# Mutating a minibinder against a Caloramator PRC-barrel protein

The target was a PRC-barrel domain-containing protein from Caloramator. Its binding site spanned helices, strands and loops, mixing aromatic and aliphatic side chains with many lysines and asparagines.

Target sequence: MLRFLDIKGREVFFSNRKIGFLEDIIVDCKNKKIALYVINPTNEKGFYYARINDVTFEEDNIVLNNKCYKVNNIKNKWLQKYLLSRILGVNVMDDNSKDYGSLADVIFDEKTGNIRALVISLGIFDDLVNGRRVILLDNEDILNSKEIIVKNTSLEIINEISIV

Starting minibinder, 82 residues: MKVYAEGVEFSSDALYELDLLSKLKGVKPVDVNVREEDGKIYVDFVFISEDSVRPFHYIVPESEATEEEAIARGLAEALKEL

Folding the sequences together gives this model.
Amino acid sequence: MLRFLDIKGREVFFSNRKIGFLEDIIVDCKNKKIALYVINPTNEKGFYYARINDVTFEEDNIVLNNKCYKVNNIKNKWLQKYLLSRILGVNVMDDNSKDYGSLADVIFDEKTGNIRALVISLGIFDDLVNGRRVILLDNEDILNSKEIIVKNTSLEIINEISIV
Amino acid sequence: MKVYAEGVEFSSDALYELDLLSKLKGVKPVDVNVREEDGKIYVDFVFISEDSVRPFHYIVPESEATEEEAIARGLAEALKEL
């Protein structure tokens, strides 16, 4: 299980050479899983896409198992709304329009790419005092850049003390 | 090879028909990347359908296809799965 904000900016290696760092993730919102990793190369313009099976996470680094392909324009208008960085900050509500806060992070299974949980923020001061809430993601929940709706009436809210 | 986006020009009737079929299935190829390496042609697609984003990877020996043929074969294989 990994948190996106813990891995964002990690150095990416291919054949023991640093090629760049993890910039973002493209999300398959319907299936609530990671579609592609977006890698920002160190010494060239553009970005690389890496499939879930092409990536291994080490403690401090990311290792590519296969060459990935270069994309000259990360700002593909069709894919921008699926960037996880564009989904962060979206308001989280239930079926009754009850407000739970904003999406601060996601927790996902790096082996399958499945997004398992949402980390919710009520703001920086509330997070420091009360910690962040963690909501388990259900198959019927809505997750995209426009809205997040959690439909599980038995929400498992785990308060997290986010010191460090 | 050019990154595939809306308005990519197809060079053959087969590619045009495959692009039309993808649109009729409600599946849009929004990114296509082609590279040649170690005697093989690698084709990587990204498709969208509603809120679904699906990557698809296709490989063929360069002795068996041109880049355009590899794109057409890869698209045909992807449409069988989508």

All structures were modeled, and the effects on binding are estimates that no experiment has tested. Each round mutated the baseline, meaning the best binder up to that point.

## 1. Ile48 to Trp

Binder Ile48, in the third strand, rested against target Trp78. With Trp there, the binder was predicted to stick far worse than the baseline. No reliable pose emerged, so crowding by the bulky indole was only a possible explanation.

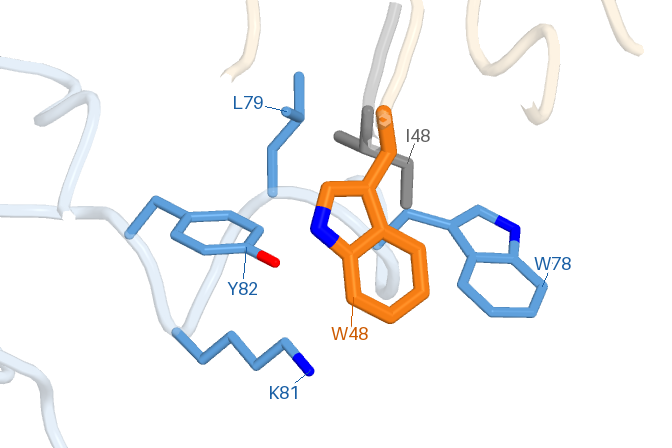
Ile48 to Trp laid onto the earlier pose, with the old side chain gray, the new one orange, and target Trp78, Leu79, Lys81 and Tyr82 blue. In every panel, a dashed line is a polar contact in that particular model; the text goes by what most predictions agree on, which may be fewer bonds.

## 2. Asn33 to Leu, Pro55 to Asp

Second-strand Asn33 touched target Tyr69 and hydrogen-bonded to the Lys70 backbone, while fourth-strand Pro55 lay against target Ala35 and Leu36. Given Leu and Asp, the binder was expected to bind far worse. It could not be placed with confidence. Losing a hydrogen bond or putting charge on a nonpolar patch could each have contributed.

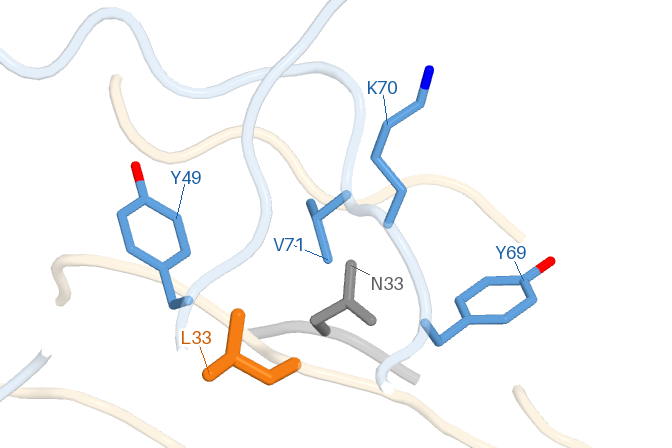
Asn33 to Leu beside target Tyr49, Tyr69, Lys70 and Val71.

## 3. Pro55 to Phe

Pro55, the neighbor of target Ala35 and Leu36, was next mutated alone. The complex with Phe was predicted to be looser, and the starting design remained the baseline. The pose was again uncertain, but the result suggested that hydrophobicity was not enough at this position.

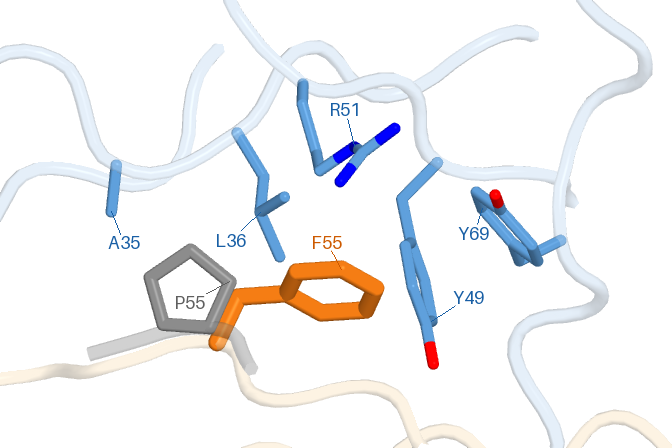
Pro55 to Phe near target Ala35, Leu36 and Arg51.

## 4. Tyr42 to Lys, Asp51 to Asn

Third-strand Tyr42 had no stable target contact. Binder Asp51, in a loop, lay against target Cys29 and Lys30, paired with their backbone and hydrogen-bonded to Asn144. I called the pair a big predicted winner, and it became the baseline.

Lys42 also made no lasting contact. Asn51 kept the backbone bond to target Lys30 and gained one to Tyr82. Elsewhere, binder Asp31 gained a hydrogen bond to target Tyr49, while binder Glu37 and Glu50 lost salt bridges. A neutral amide may have been easier to bury than a carboxylate, though neither mutation was tested alone.

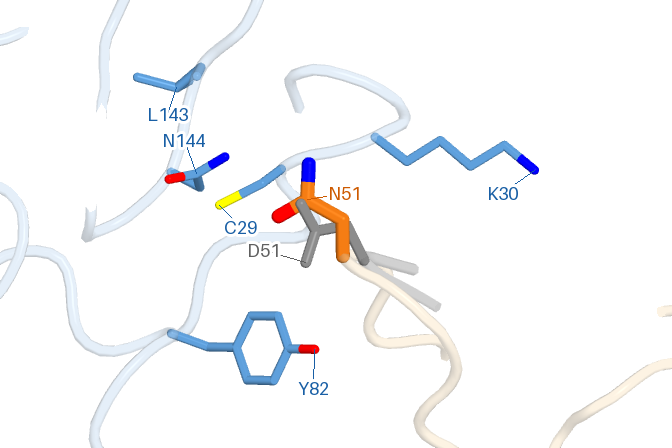
Asp51 to Asn among target Cys29, Lys30, Tyr82, Leu143 and Asn144.

## 5. Glu9 to Lys, Pro29 to Ala, Ile48 to Phe

Neither loop residue Glu9 nor second-strand Pro29 touched the target consistently, whereas Ile48 met target Trp78. In the predictions, the three mutations appeared to boost binding, and all were carried forward.

Lys9 found no steady partner, Ala29 reached target Trp78, and Phe48 covered both Trp78 and Leu79. Binder Tyr4 settled against target Asn73 and Asn76, and binder Glu6 formed a salt bridge with target Lys70, although binder Val30 lost its packing. A better fit around Trp78 plausibly helped, but the credit could not be divided.

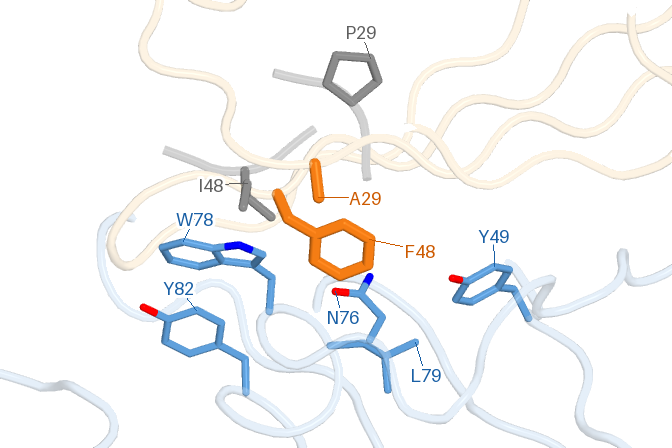
Ile48 to Phe and Pro29 to Ala around target Asn76, Trp78 and Leu79.

## 6. Lys2 to Glu

Lys2, in the binder's first strand, had no persistent contact. The binder bearing Glu was predicted to stick better and became the baseline. Glu2 only grazed target Asn76, Lys77 and Trp78, so direct contacts explained little. The charge reversal may have improved longer-range attraction to this lysine-rich surface.

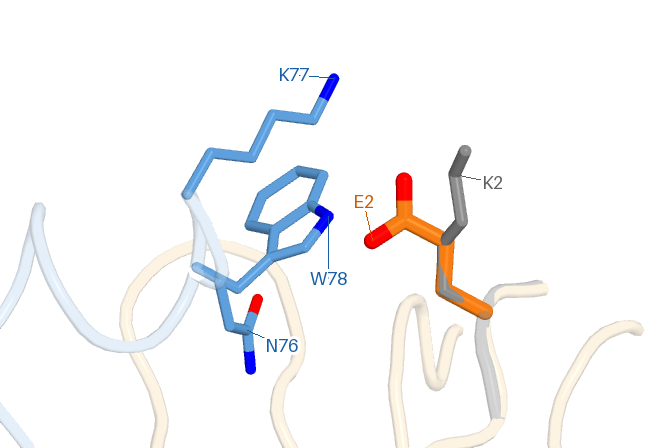
Lys2 to Glu near target Asn76, Lys77 and Trp78.

## 7. Glu6 to Asp, Phe48 to Ile, Asn51 to Asp

Loop residue Glu6 paired with target Lys70, and Phe48 covered target Trp78 and Leu79. In this baseline, Asn51 supplemented its backbone bonds by touching target Cys29 and Asn144 and hydrogen-bonding to the Leu143 backbone. Given these mutations, the binder was expected to bind far worse.

The shorter Asp6 lost the salt bridge, and Asp51 kept only its backbone bonds, presumably because a carboxylate cannot donate to a backbone carbonyl. Ile48 still touched target Trp78 and Leu79 and added Tyr82, making the polar losses the more visible suspects.

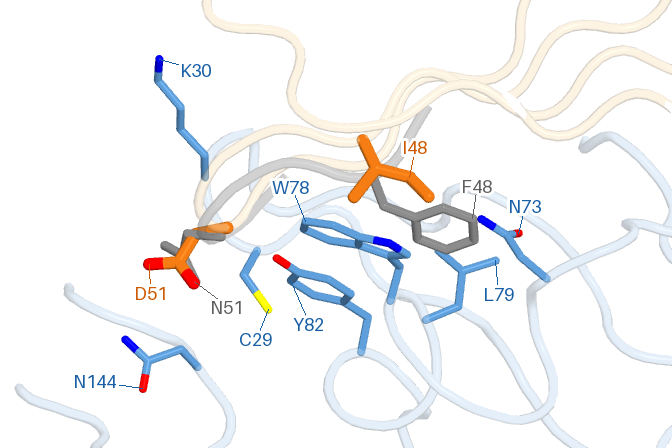
Asn51 to Asp and Phe48 to Ile with target Cys29, Lys30, Trp78, Leu79 and Tyr82.

## 8. Phe48 to Val, Asn51 to Asp

This round again altered Phe48, on target Trp78 and Leu79, and Asn51, beside target Cys29, Leu143 and Asn144. The modeled complex was likely far looser. Val48 reached only Trp78, Asp51 again retained just backbone bonds, and binder Asp31 and Asn33 lost hydrogen bonds. Both the smaller hydrophobe and the restored charge could have mattered.

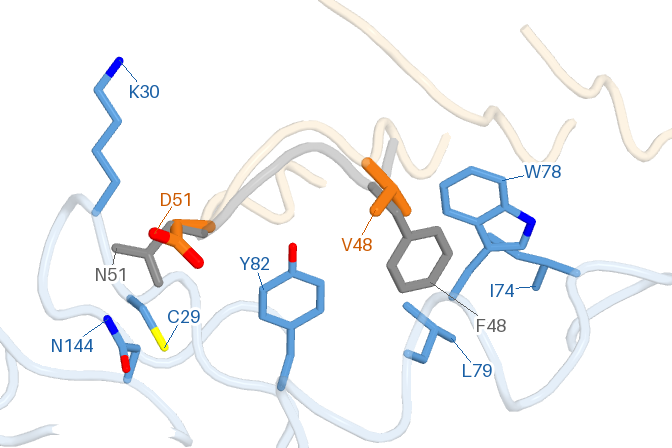
Asn51 to Asp and Phe48 to Val with target Cys29, Lys30, Trp78, Leu79 and Asn144.

## 9. Ser52, Pro55 and His57 to Trp

Along the fourth strand, Ser52 hydrogen-bonded to target Asp28 and touched Lys30, Pro55 met target Leu36, and His57 met target Arg51. I called the triple mutation a heavy loser for predicted binding.

Trp52 stayed on target Lys30 and Trp55 spanned Leu36 and Arg51, but Trp57 disengaged. Binder Asn51 lost its hold on target Cys29 and Leu143, suggesting that the added bulk displaced the adjoining loop.

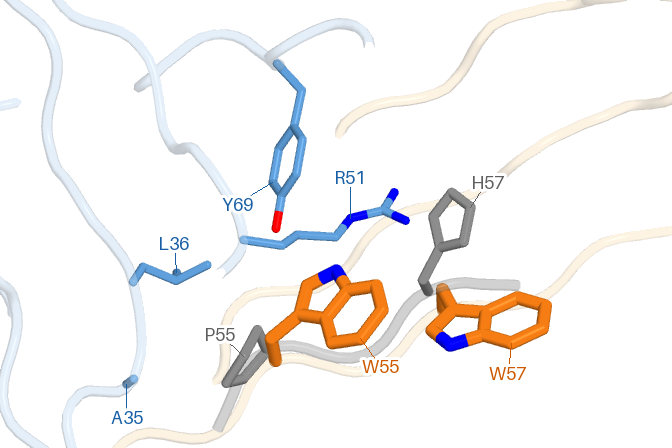
Pro55 to Trp and His57 to Trp near target Ala35, Leu36, Arg51 and Tyr69.

## 10. Asp31 to Tyr

Binder Asp31, in the second strand, hydrogen-bonded to target Tyr49 and to both the side chain and backbone of Asn72. By the calculations, Tyr appeared to compromise binding severely.

The ring found target Val71 and Leu79 and a hydrogen bond to Asn76, but the original network vanished, along with hydrogen bonds from binder Val32 and Asn33. The compact carboxylate had probably kept this stretch seated.

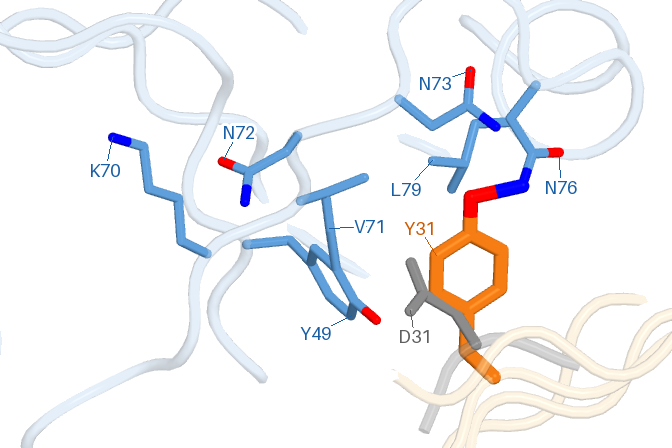
Asp31 to Tyr among target Tyr49, Val71, Asn72, Asn76 and Leu79.

## 11. Ala29 to Asn, Ser52 to Glu

Ala29 touched target Trp78, and Ser52 hydrogen-bonded to target Asp28. The binder bearing Asn and Glu was predicted to stick worse than the baseline.

Asn29 kept Trp78 and bonded to target Asn76. Glu52 bonded to target Asn31 but brought negative charge close to Asp28. That repulsion, with the contacts lost by neighboring binder Asn51, may have outweighed the new bonds.

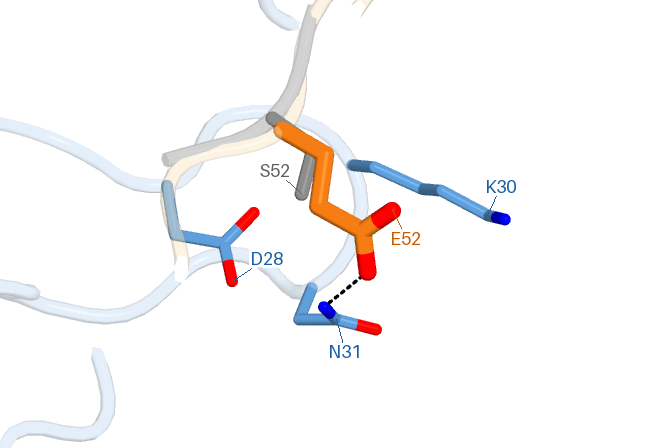
Ser52 to Glu beside target Asp28, Lys30 and Asn31.

## 12. Glu2 to Gln, Arg54 to Tyr

Glu2 skimmed target Asn76, Lys77 and Trp78, and fourth-strand Arg54 skimmed target Asp28 and Asn31. Given Gln and Tyr, the binder was expected to bind worse. Neither new residue held a contact, and binder Asn51 again lost several. Each old charge had sat near an opposite one on the target, so weak electrostatic attraction may have been lost.

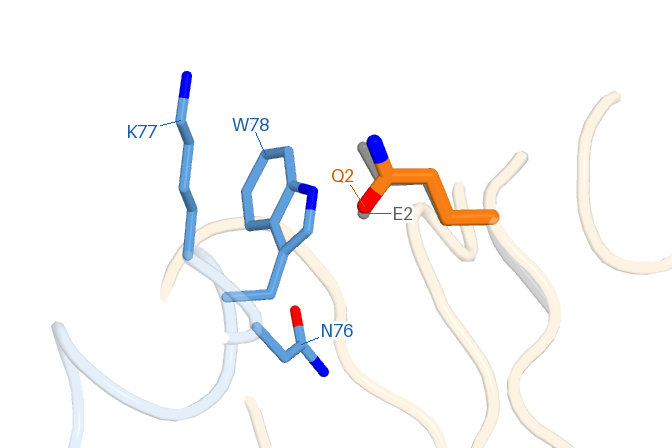
Glu2 to Gln near target Asn76, Lys77 and Trp78.

## 13. Asn33 to Arg, Phe48 to Leu, Ser49 to Asn

Asn33 engaged target Tyr69 and the Lys70 backbone, Phe48 covered target Trp78 and Leu79, and binder Ser49 brushed target Trp78 and Tyr82. The mutant complex was predicted to be far looser.

Leu48 and Asn49 kept their predecessors' partners, but Arg33 made only glancing contact, and binder Asp31 parted from target Tyr49. Disruption of the second strand was a plausible cause, though not an isolated one.

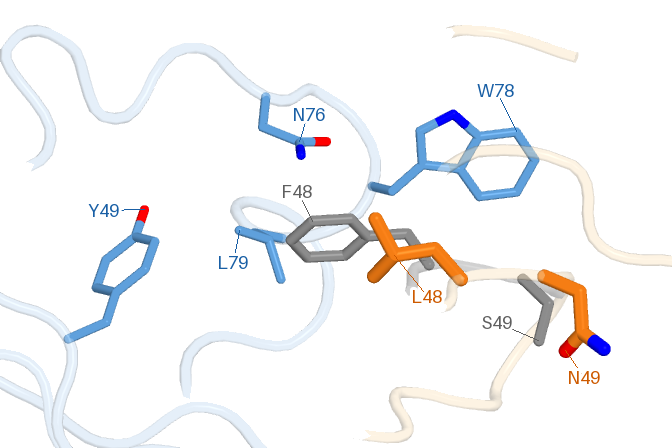
Phe48 to Leu and Ser49 to Asn with target Tyr49, Asn76, Trp78 and Leu79.

## 14. Tyr4 to Met, Arg35 to Val

First-strand Tyr4 lay on target Asn73 and Asn76, while second-strand Arg35 scarcely reached target Lys67 and Tyr69. I called the pair about neutral for predicted binding, and the baseline stayed. Met4 touched the same asparagines and Val35 had no stable contact, suggesting that position 4 did not require a ring.

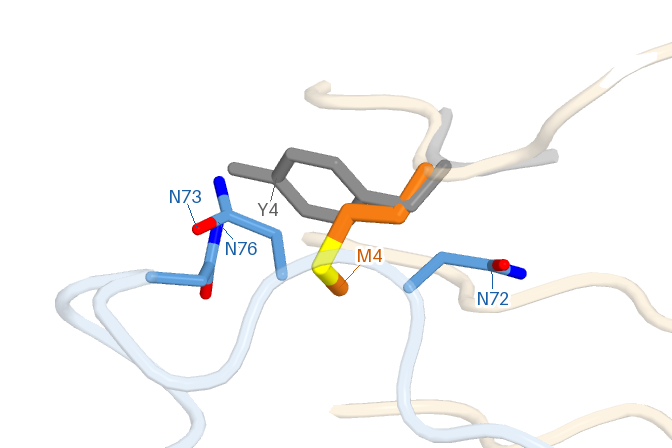
Tyr4 to Met beside target Asn72, Asn73 and Asn76.

## 15. Asp44 to His, Glu50 to Val, Pro55 to Asn

Third-strand Asp44 touched target Tyr69, loop residue Glu50 formed a salt bridge with target Lys81, and Pro55 met target Leu36. In the predictions, the set appeared roughly neutral and was not kept.

His44 contacted target Tyr49, Arg51 and Tyr69, and Val50 traded the salt bridge for packing against Trp78. Asn55 retained target Leu36 and bonded to the Ala35 backbone. Gains and losses may have canceled.

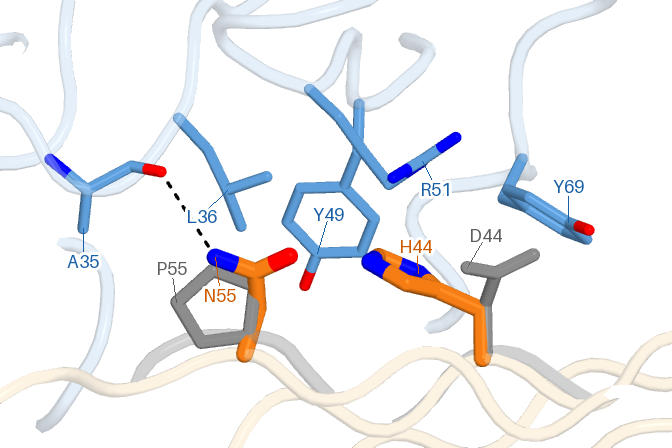
Asp44 to His and Pro55 to Asn among target Ala35, Leu36, Tyr49, Arg51 and Tyr69.

## 16. Asp44 to Glu

Asp44, against target Tyr69, was lengthened by one methylene. The binder bearing Glu was predicted to stick about as well as the baseline, which was retained. Glu44 kept Tyr69 and added a salt bridge to target Arg51, perhaps only repaying the cost of desolvating and ordering the side chains.

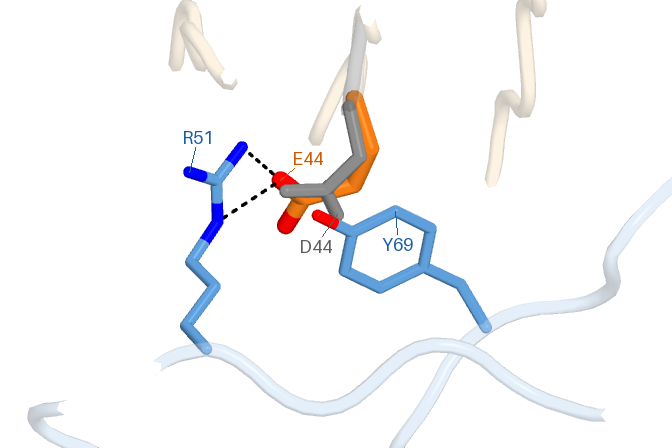
Asp44 to Glu beside target Arg51 and Tyr69.

## 17. Glu6 to Met, His57 to Asn

Glu6 paired with target Lys70, and His57 leaned on target Arg51. Given Met and Asn, the binder was expected to bind worse. Asn57 still touched Arg51, but Met6 merely brushed target Asn72. The missing salt bridge was a likely contributor, consistent with round 7.

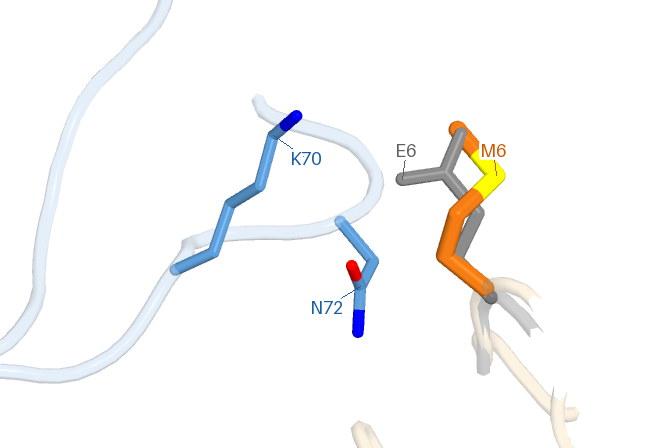
Glu6 to Met near target Lys70 and Asn72.

## What this target wants from a binder

The best design came from round 6 and was predicted to bind far better than the start. It carried Lys2 to Glu, Glu9 to Lys, Pro29 to Ala, Tyr42 to Lys, Ile48 to Phe and Asp51 to Asn.

Final sequence: MEVYAEGVKFSSDALYELDLLSKLKGVKAVDVNVREEDGKIKVDFVFFSENSVRPFHYIVPESEATEEEAIARGLAEALKEL

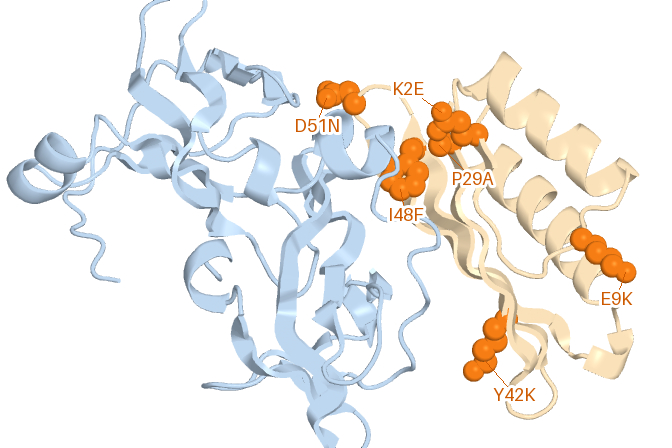
The final complex, with the target pale blue, the binder pale orange and side chains that differ from the start as orange spheres.

The predictions favored a hydrophobic patch flanked by compact polar anchors. Binder Phe48 covered target Trp78 and Leu79, with binder Ala29 also on Trp78. On one side, binder Asp31 and Asn33 hydrogen-bonded to target Tyr49, Asn72 and the Lys70 backbone. On the other, neutral Asn51 engaged target Cys29, Lys30 and Leu143, while small Ser52 bonded to target Asp28. Glutamate was favored at binder positions 2 and 6, near target lysines, and positions 4 and 44 tolerated the alternatives tried.

Single mutations argued against Trp at binder position 48, Tyr at 31 and Phe at 55, where Pro or Asn fitted. Less certainly, because the mutations came in groups, the predictions also favored avoiding acids at 51, 52 and 55, smaller aliphatic residues at 48, Leu or Arg at 33, and multiple tryptophans along the fourth strand.